A tyrosine, set on a β-strand between a tryptophan and a lysine, stood out in the surface addressed here, which belongs to a mobile element protein from Citrobacter freundii. A 78-residue minibinder was varied against this target one mutation at a time, each made on the current lead, meaning the best design up to that point. All structures and changes in binding came from computation, and none was observed in an experiment.

Target sequence: MISLPDSTEIYIGVEPIHMNKSFDGLAALVSDVIEQNPLSGKLFVFRNRRKDKLKIFYWDRNGFVIWYKRLDKGRFKFPKSDALSYSITQEDLKLLLDGINLDKLKRFPELYYQAAL

Starting binder sequence: NKDGNFPEILSEELEHDGETFAFMPNSNEPNSFQVARWDPKTGDGVVVYLLSEDDDEADLSPEQLVLFKFMKEIIEKH

The predicted pose of the binder on its target:
Amino acid sequence: MISLPDSTEIYIGVEPIHMNKSFDGLAALVSDVIEQNPLSGKLFVFRNRRKDKLKIFYWDRNGFVIWYKRLDKGRFKFPKSDALSYSITQEDLKLLLDGINLDKLKRFPELYYQAAL
Amino acid sequence: NKDGNFPEILSEELEHDGETFAFMPNSNEPNSFQVARWDPKTGDGVVVYLLSEDDDEADLSPEQLVLFKFMKEIIEKH
């Protein structure tokens, strides 16, 4: 599990990738398609077409890191979007990595505060 | 297959020195692999090496040499 500062920004890349993309391929995707700086320290999250494999790509001080996860059962469920990318919170990333469908969660400010208790 | 067909991308695994390594083809080069150190119970890990059939064995660390030899076995299967 990745341990990062609370302020770290996380972006979902909406289009599926082949998992044989590696460092240079992912950096180009971030710069050319997502139009973000791959050296920014932000996390960029991608999944394959079958949705059972996921990569998180980011710059860490002096090198790129690719974090990889494969589900034995189930699929990674990204919130639907017409955009090429969108941001999520670190809390939402943890739920996504557990296979939870964020689109089915109801979020109310009062209920959110109570659930945190 | 140059389009990265999943059966040809499906990782092979090797246990070495208490670590599990998964091998995934690299789309940019024939007979080249991304190697991830990962936990098979949780299914997560980190890509730690890119290895190619063309790598010079003299430049490889002992761990990389073990992984390189396993990569060559994967290549011979295909």

## Trial 1: S11E

The loop mutation S11E gave a better predicted binder and became the current lead. The starting design could not be placed reliably on the target, whereas E11 now formed salt bridges with target K53 and R70 and a hydrogen bond to target Y68. Glutamate probably supplied the reach and negative charge that serine lacked beside two basic side chains.

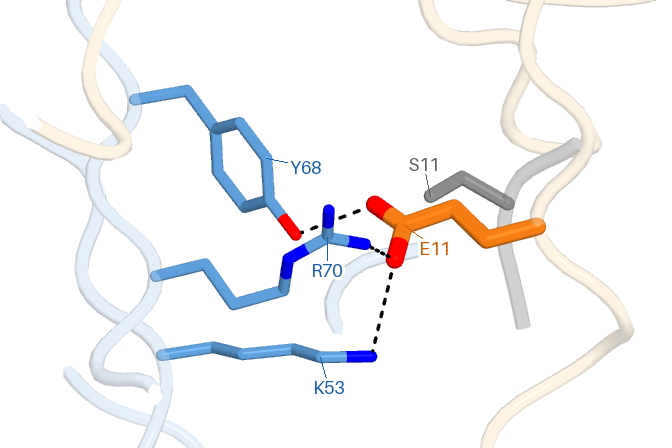
S11E beside target K53, Y68 and R70, with the old side chain gray, the new one orange and target residues blue. Only one of the repeated predictions is pictured each time, with dashes for its possible hydrogen bonds; the text counts only contacts that most of the models share.

## Trial 2: E11A

With E11A, the design ranked far lower, so glutamate stayed. Alanine could offer neither the salt bridges nor the hydrogen bond, and the binding mode became uncertain again. Together with serine, it suggested that a short, uncharged side chain was insufficient here.

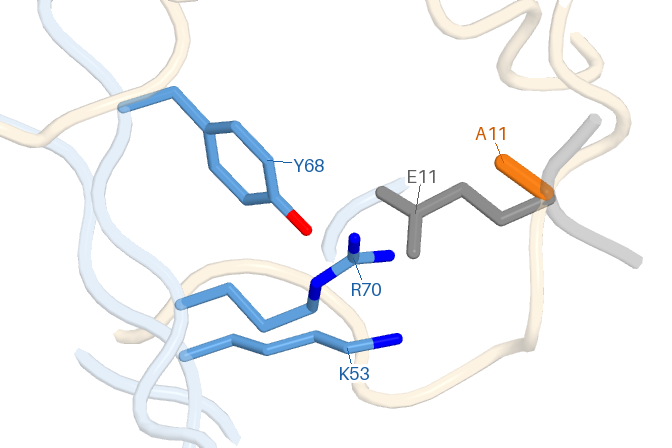
E11A laid onto the earlier pose, with target K53, Y68 and R70.

## Trial 3: G45M

G45M, in the binder's fourth strand, was predicted to be strongly deleterious and was dropped. G45 had shared a backbone hydrogen bond with target Y68, and the mutant had no dependable placement. Methionine has the same backbone bonding groups, so the likelier problem was fitting a side chain where the two strands met.

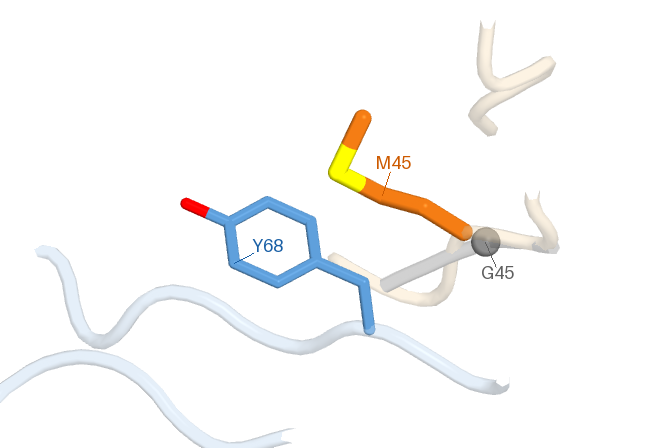
G45M next to target Y68.

## Trial 4: F6E

The loop mutation F6E was predicted to be neutral and was not kept. F6 had only grazed target H18, and E6 found no lasting partner. Elsewhere, binder I9 gained packing against target M19, while binder P25 and S27 lost contacts with target N20. The aromatic ring appeared to contribute little.

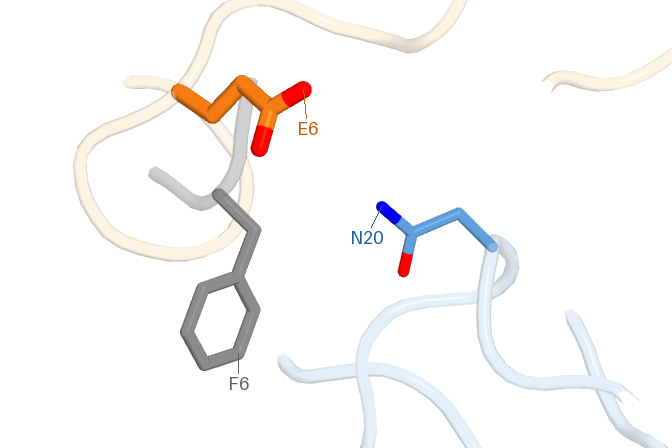
F6E near target N20, with the old binder laid onto the new pose.

## Trial 5: M24W

The modelled interaction got weaker with M24W, and methionine was retained. From the second strand, M24 had rested against target Y68, but the tryptophan variant gave no trustworthy complex. A flexible methionine can mould itself around a ring, which a large, rigid indole may have been unable to do.

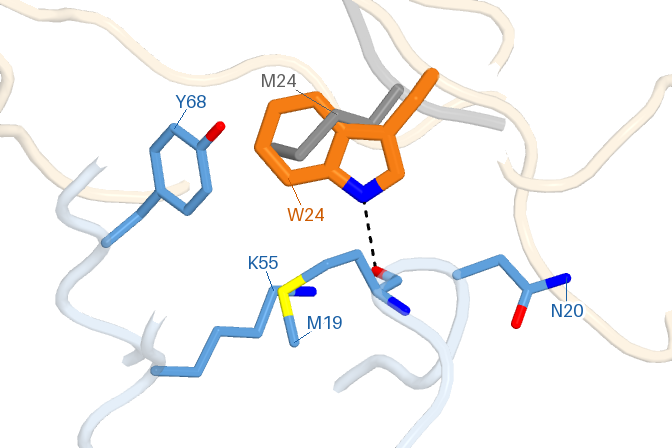
M24W among target M19, N20, K55 and Y68.

## Trial 6: A22L

A22L, also in the second strand, was far superior by the score and joined S11E in the current lead. Alanine had made no consistent contact, whereas leucine reached target Y68, plausibly burying more of its ring. Binder I9 also gained packing with target M19, and binder P25 lost its contact with target N20. Both shifts had accompanied the neutral F6E, which pointed to the leucine contact as the source of the gain.

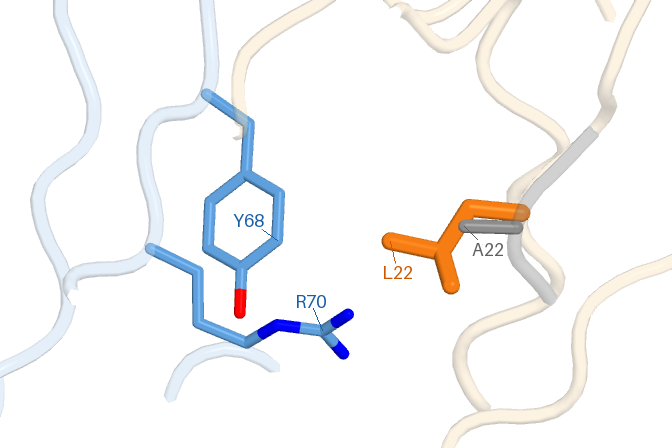
A22L alongside target Y68 and R70.

## Trial 7: M24Y

M24Y made a much poorer predicted binder and was set aside. Without the methionine that lay against target Y68, the binder's position could no longer be established. Both aromatic replacements had now ranked below methionine, suggesting that this spot suited a slimmer, more pliable side chain.

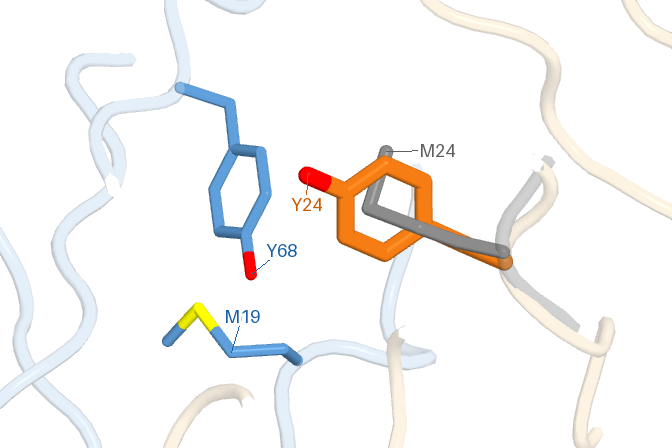
M24Y superimposed on the earlier pose, with target M19 and Y68.

## Trial 8: G43Y

G43Y left the ranking essentially unchanged, and the current lead kept its glycine. This fourth-strand position held its backbone hydrogen bond with target R70, and tyrosine added packing against target R70 and D72. There seemed to be room for a ring, but the contacts did not explain why the extra packing brought no benefit.

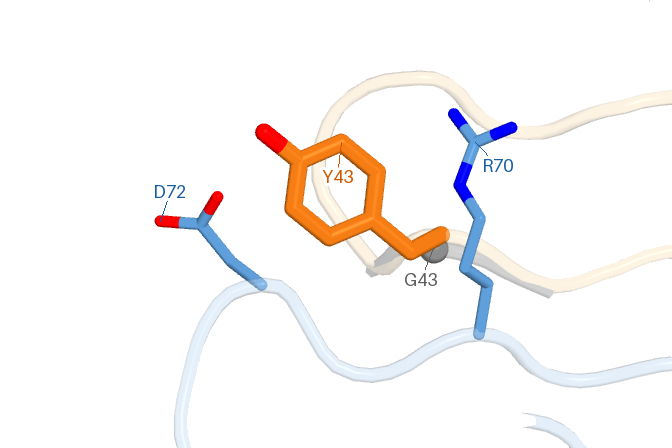
G43Y with target R70 and D72.

## Trial 9: G4H

G4H was neither superior nor inferior by the score and was not carried forward. Neither residue engaged the target persistently from this loop near the binder's N-terminus, consistent with a position outside the interface.

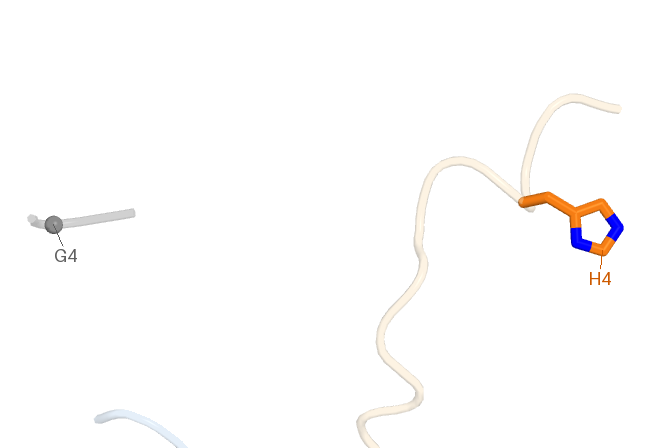
G4H with the old binder laid onto the new pose and no target residue near enough to draw.

## Trial 10: Q34M

Q34M, in the third strand, greatly weakened the modelled interaction and was rejected. Q34 had hydrogen-bonded to the backbone of target M19 and N20 and to target K55, while leaning on target S22. The mutant had no reliable binding mode. Methionine is similar in length but lacks the amide that both donates and accepts hydrogen bonds, so those bonds probably mattered.

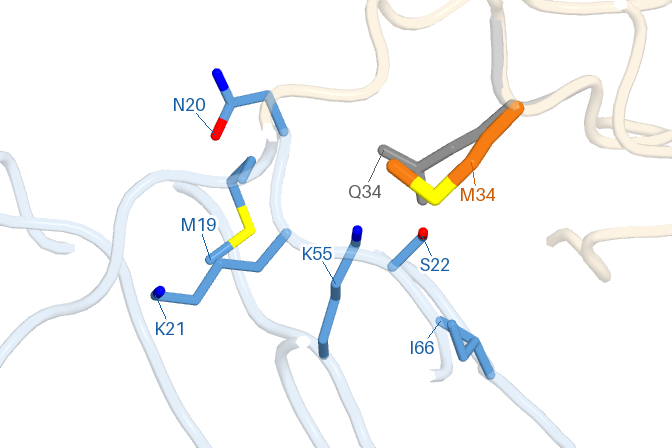
Q34M laid onto the earlier pose, with target M19 through S22, K55 and I66.

## Trial 11: Q34V

The Q34V variant ranked far below the current lead and was discarded. Its placement on the target was unresolved. Valine generally suits strands, but its short hydrocarbon side chain could not reproduce glutamine's polar links to the target loop and K55.

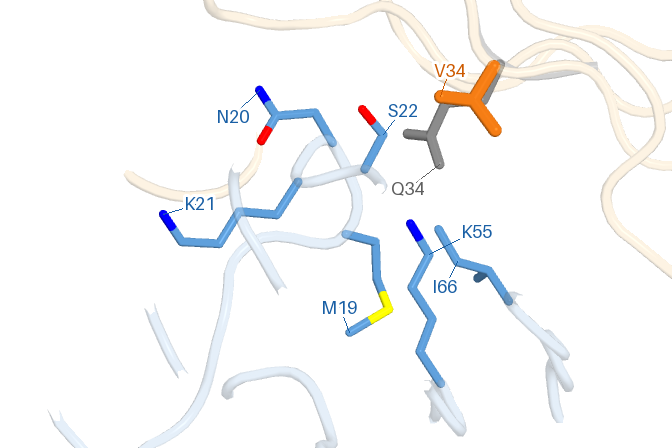
Q34V on the earlier pose, near target M19 through S22, K55 and I66.

## Trial 12: Q34Y

Q34Y was predicted to be highly deleterious, so glutamine remained. No convincing complex emerged. Although tyrosine can form hydrogen bonds, its hydroxyl sits at the end of a rigid ring, presumably out of position for glutamine's partners.

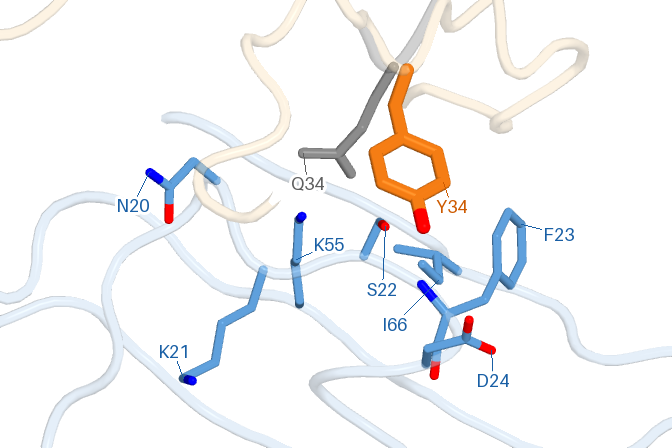
Q34Y overlaid on the earlier pose, with target N20 through D24, K55 and I66.

## Trial 13: Q34T

A far poorer predicted binder resulted from Q34T, which was also left behind. The binding geometry was again uncertain. Threonine is polar but was probably too short to bridge the target's loop backbone and K55 as glutamine had.

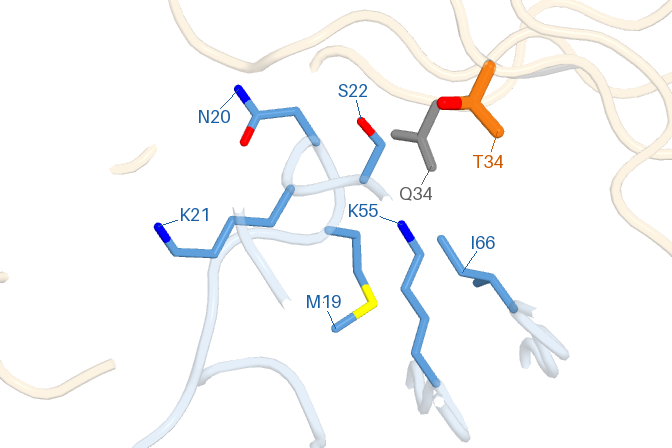
Q34T placed on the earlier pose, beside target M19 through S22, K55 and I66.

## Trial 14: Q34W

Q34W was markedly inferior by the score, and the current lead stood. With an indole in place of the amide, the binder could not be positioned with confidence. Across all five replacements, the simplest reading was that the site needed glutamine's combination of reach, donor and acceptor.

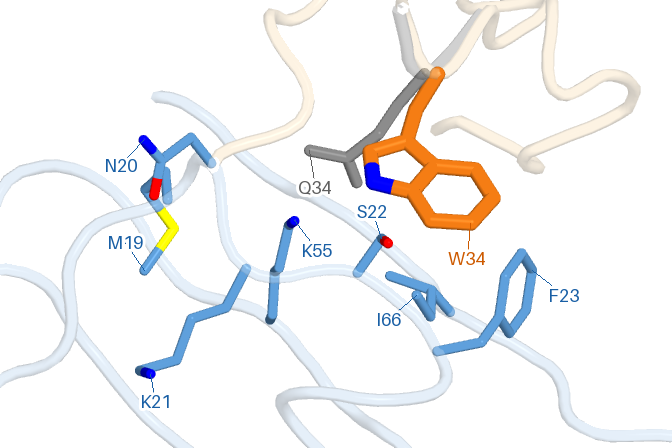
Q34W laid onto the earlier pose, with target M19 through F23, K55 and I66.

## Trial 15: I9V

The modelled interaction stayed about as strong with I9V, which was not adopted. From its loop, I9 had packed against target H18, M19 and N20, whereas valine only brushed target N20 and K53. That packing therefore seemed dispensable.

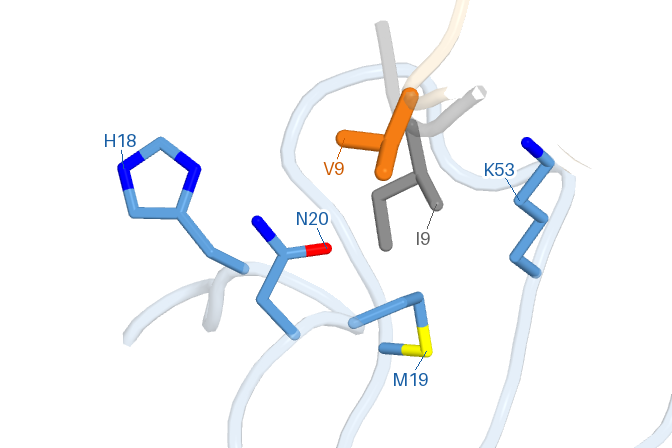
I9V among target H18, M19, N20 and K53.

## Trial 16: V47L

V47L, in the fourth strand, ranked much lower, and valine was kept. Leucine preserved the backbone hydrogen bond and packing with target I66 but lost valine's contact with target F23. Binder W38 also lost its packing against target Y68. Leucine is longer and branches farther from the backbone, so even this conservative exchange may have disturbed a close fit.

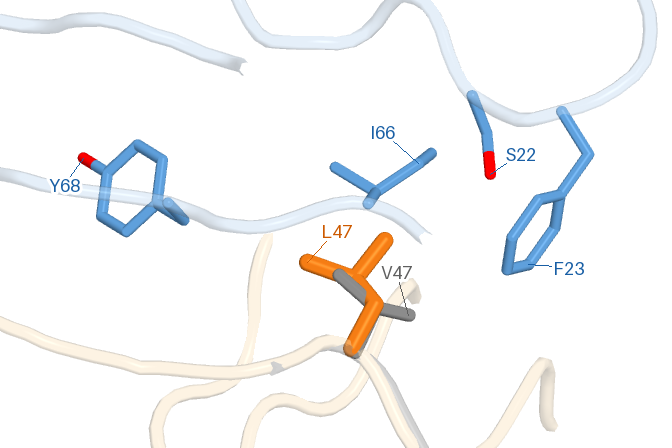
V47L with target S22, F23, I66 and Y68.

## Trial 17: A36F

The modelled interaction became far weaker with A36F, so alanine stayed. A36, in the third strand, had no stable target contact to lose, yet the mutant lacked a credible placement. The phenyl ring may have crowded the interface or the binder's own fold.

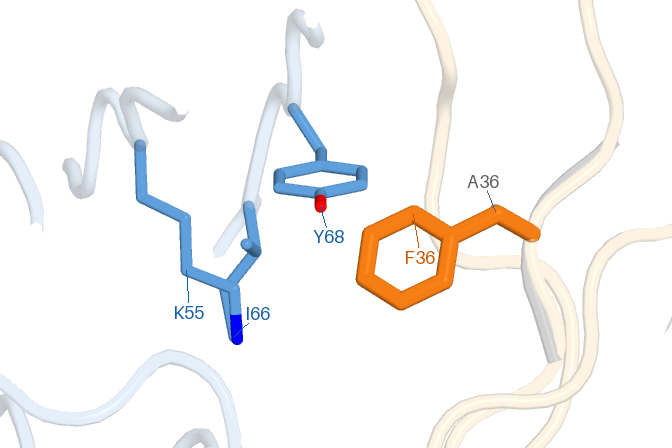
A36F superimposed on the earlier pose, with target K55, I66 and Y68.

## Trial 18: N28E

The loop mutation N28E was predicted to be strongly beneficial and entered the current lead. N28 had lacked a regular partner. E28 hydrogen-bonded to the backbone of target S22, D24 and G25 and to the S22 side chain, and packed against S22 and D24. These residues lay at the start of a helix, where free backbone NH groups suit a carboxylate. Such capping probably outweighed repulsion from the nearby target D24.

Other contacts shifted too. Binder F6 gained a backbone hydrogen bond to target N20, and binder E8 picked up contacts with target H18 and the M19 backbone. F6 and I9 lost their packing with target H18, and I9 also with target M19.

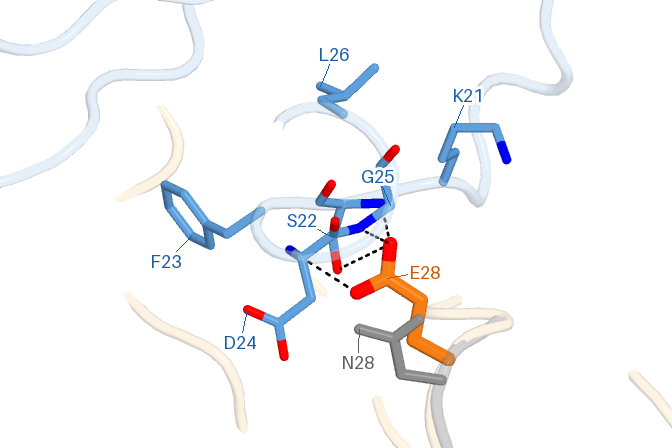
N28E beside target K21 through L26.

## The resulting design and its interface

The best design combined S11E, A22L and N28E. It ranked far higher than the start and had a confidently predicted interface.

Final binder sequence: NKDGNFPEILEEELEHDGETFLFMPNSEEPNSFQVARWDPKTGDGVVVYLLSEDDDEADLSPEQLVLFKFMKEIIEKH

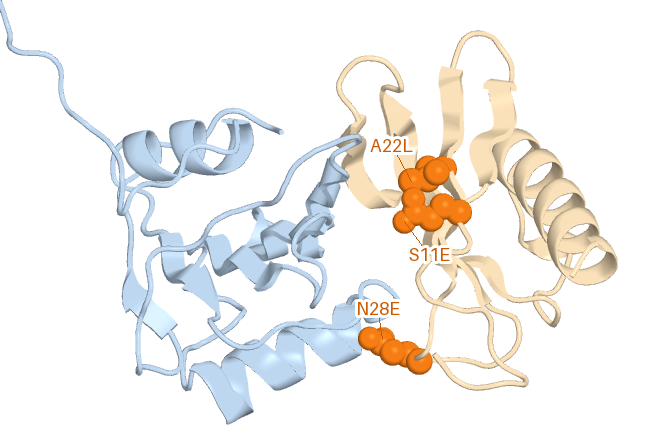
The whole final complex, with the target pale blue, the binder pale orange and side chains differing from the start as orange spheres.

The predictions favored a binder that paired a strand with the target's, using the backbone at positions 43, 45 and 47 to meet target R70, Y68 and I66. Around target Y68 they favored hydrophobic packing from leucine at 22 and flexible methionine at 24, joined by binder W38, which was not varied. Valine at 47 suited target F23 and I66.

Three polar side chains on the binder appeared to anchor this arrangement: glutamate at 11 for target K53 and R70, glutamine at 34 for the target's loop backbone and K55, and glutamate at 28 for the start of the target helix. Binder E13 and D44 added salt bridges to target R70 and K69, respectively, though their importance went untested.

Binder positions 4, 6, 9 and 43 each tolerated the one substitution tried. The predictions argued against short, uncharged residues at 11, aromatic rings at 24, replacing the glutamine at 34, leucine at 47, and added bulk at A36 or G45.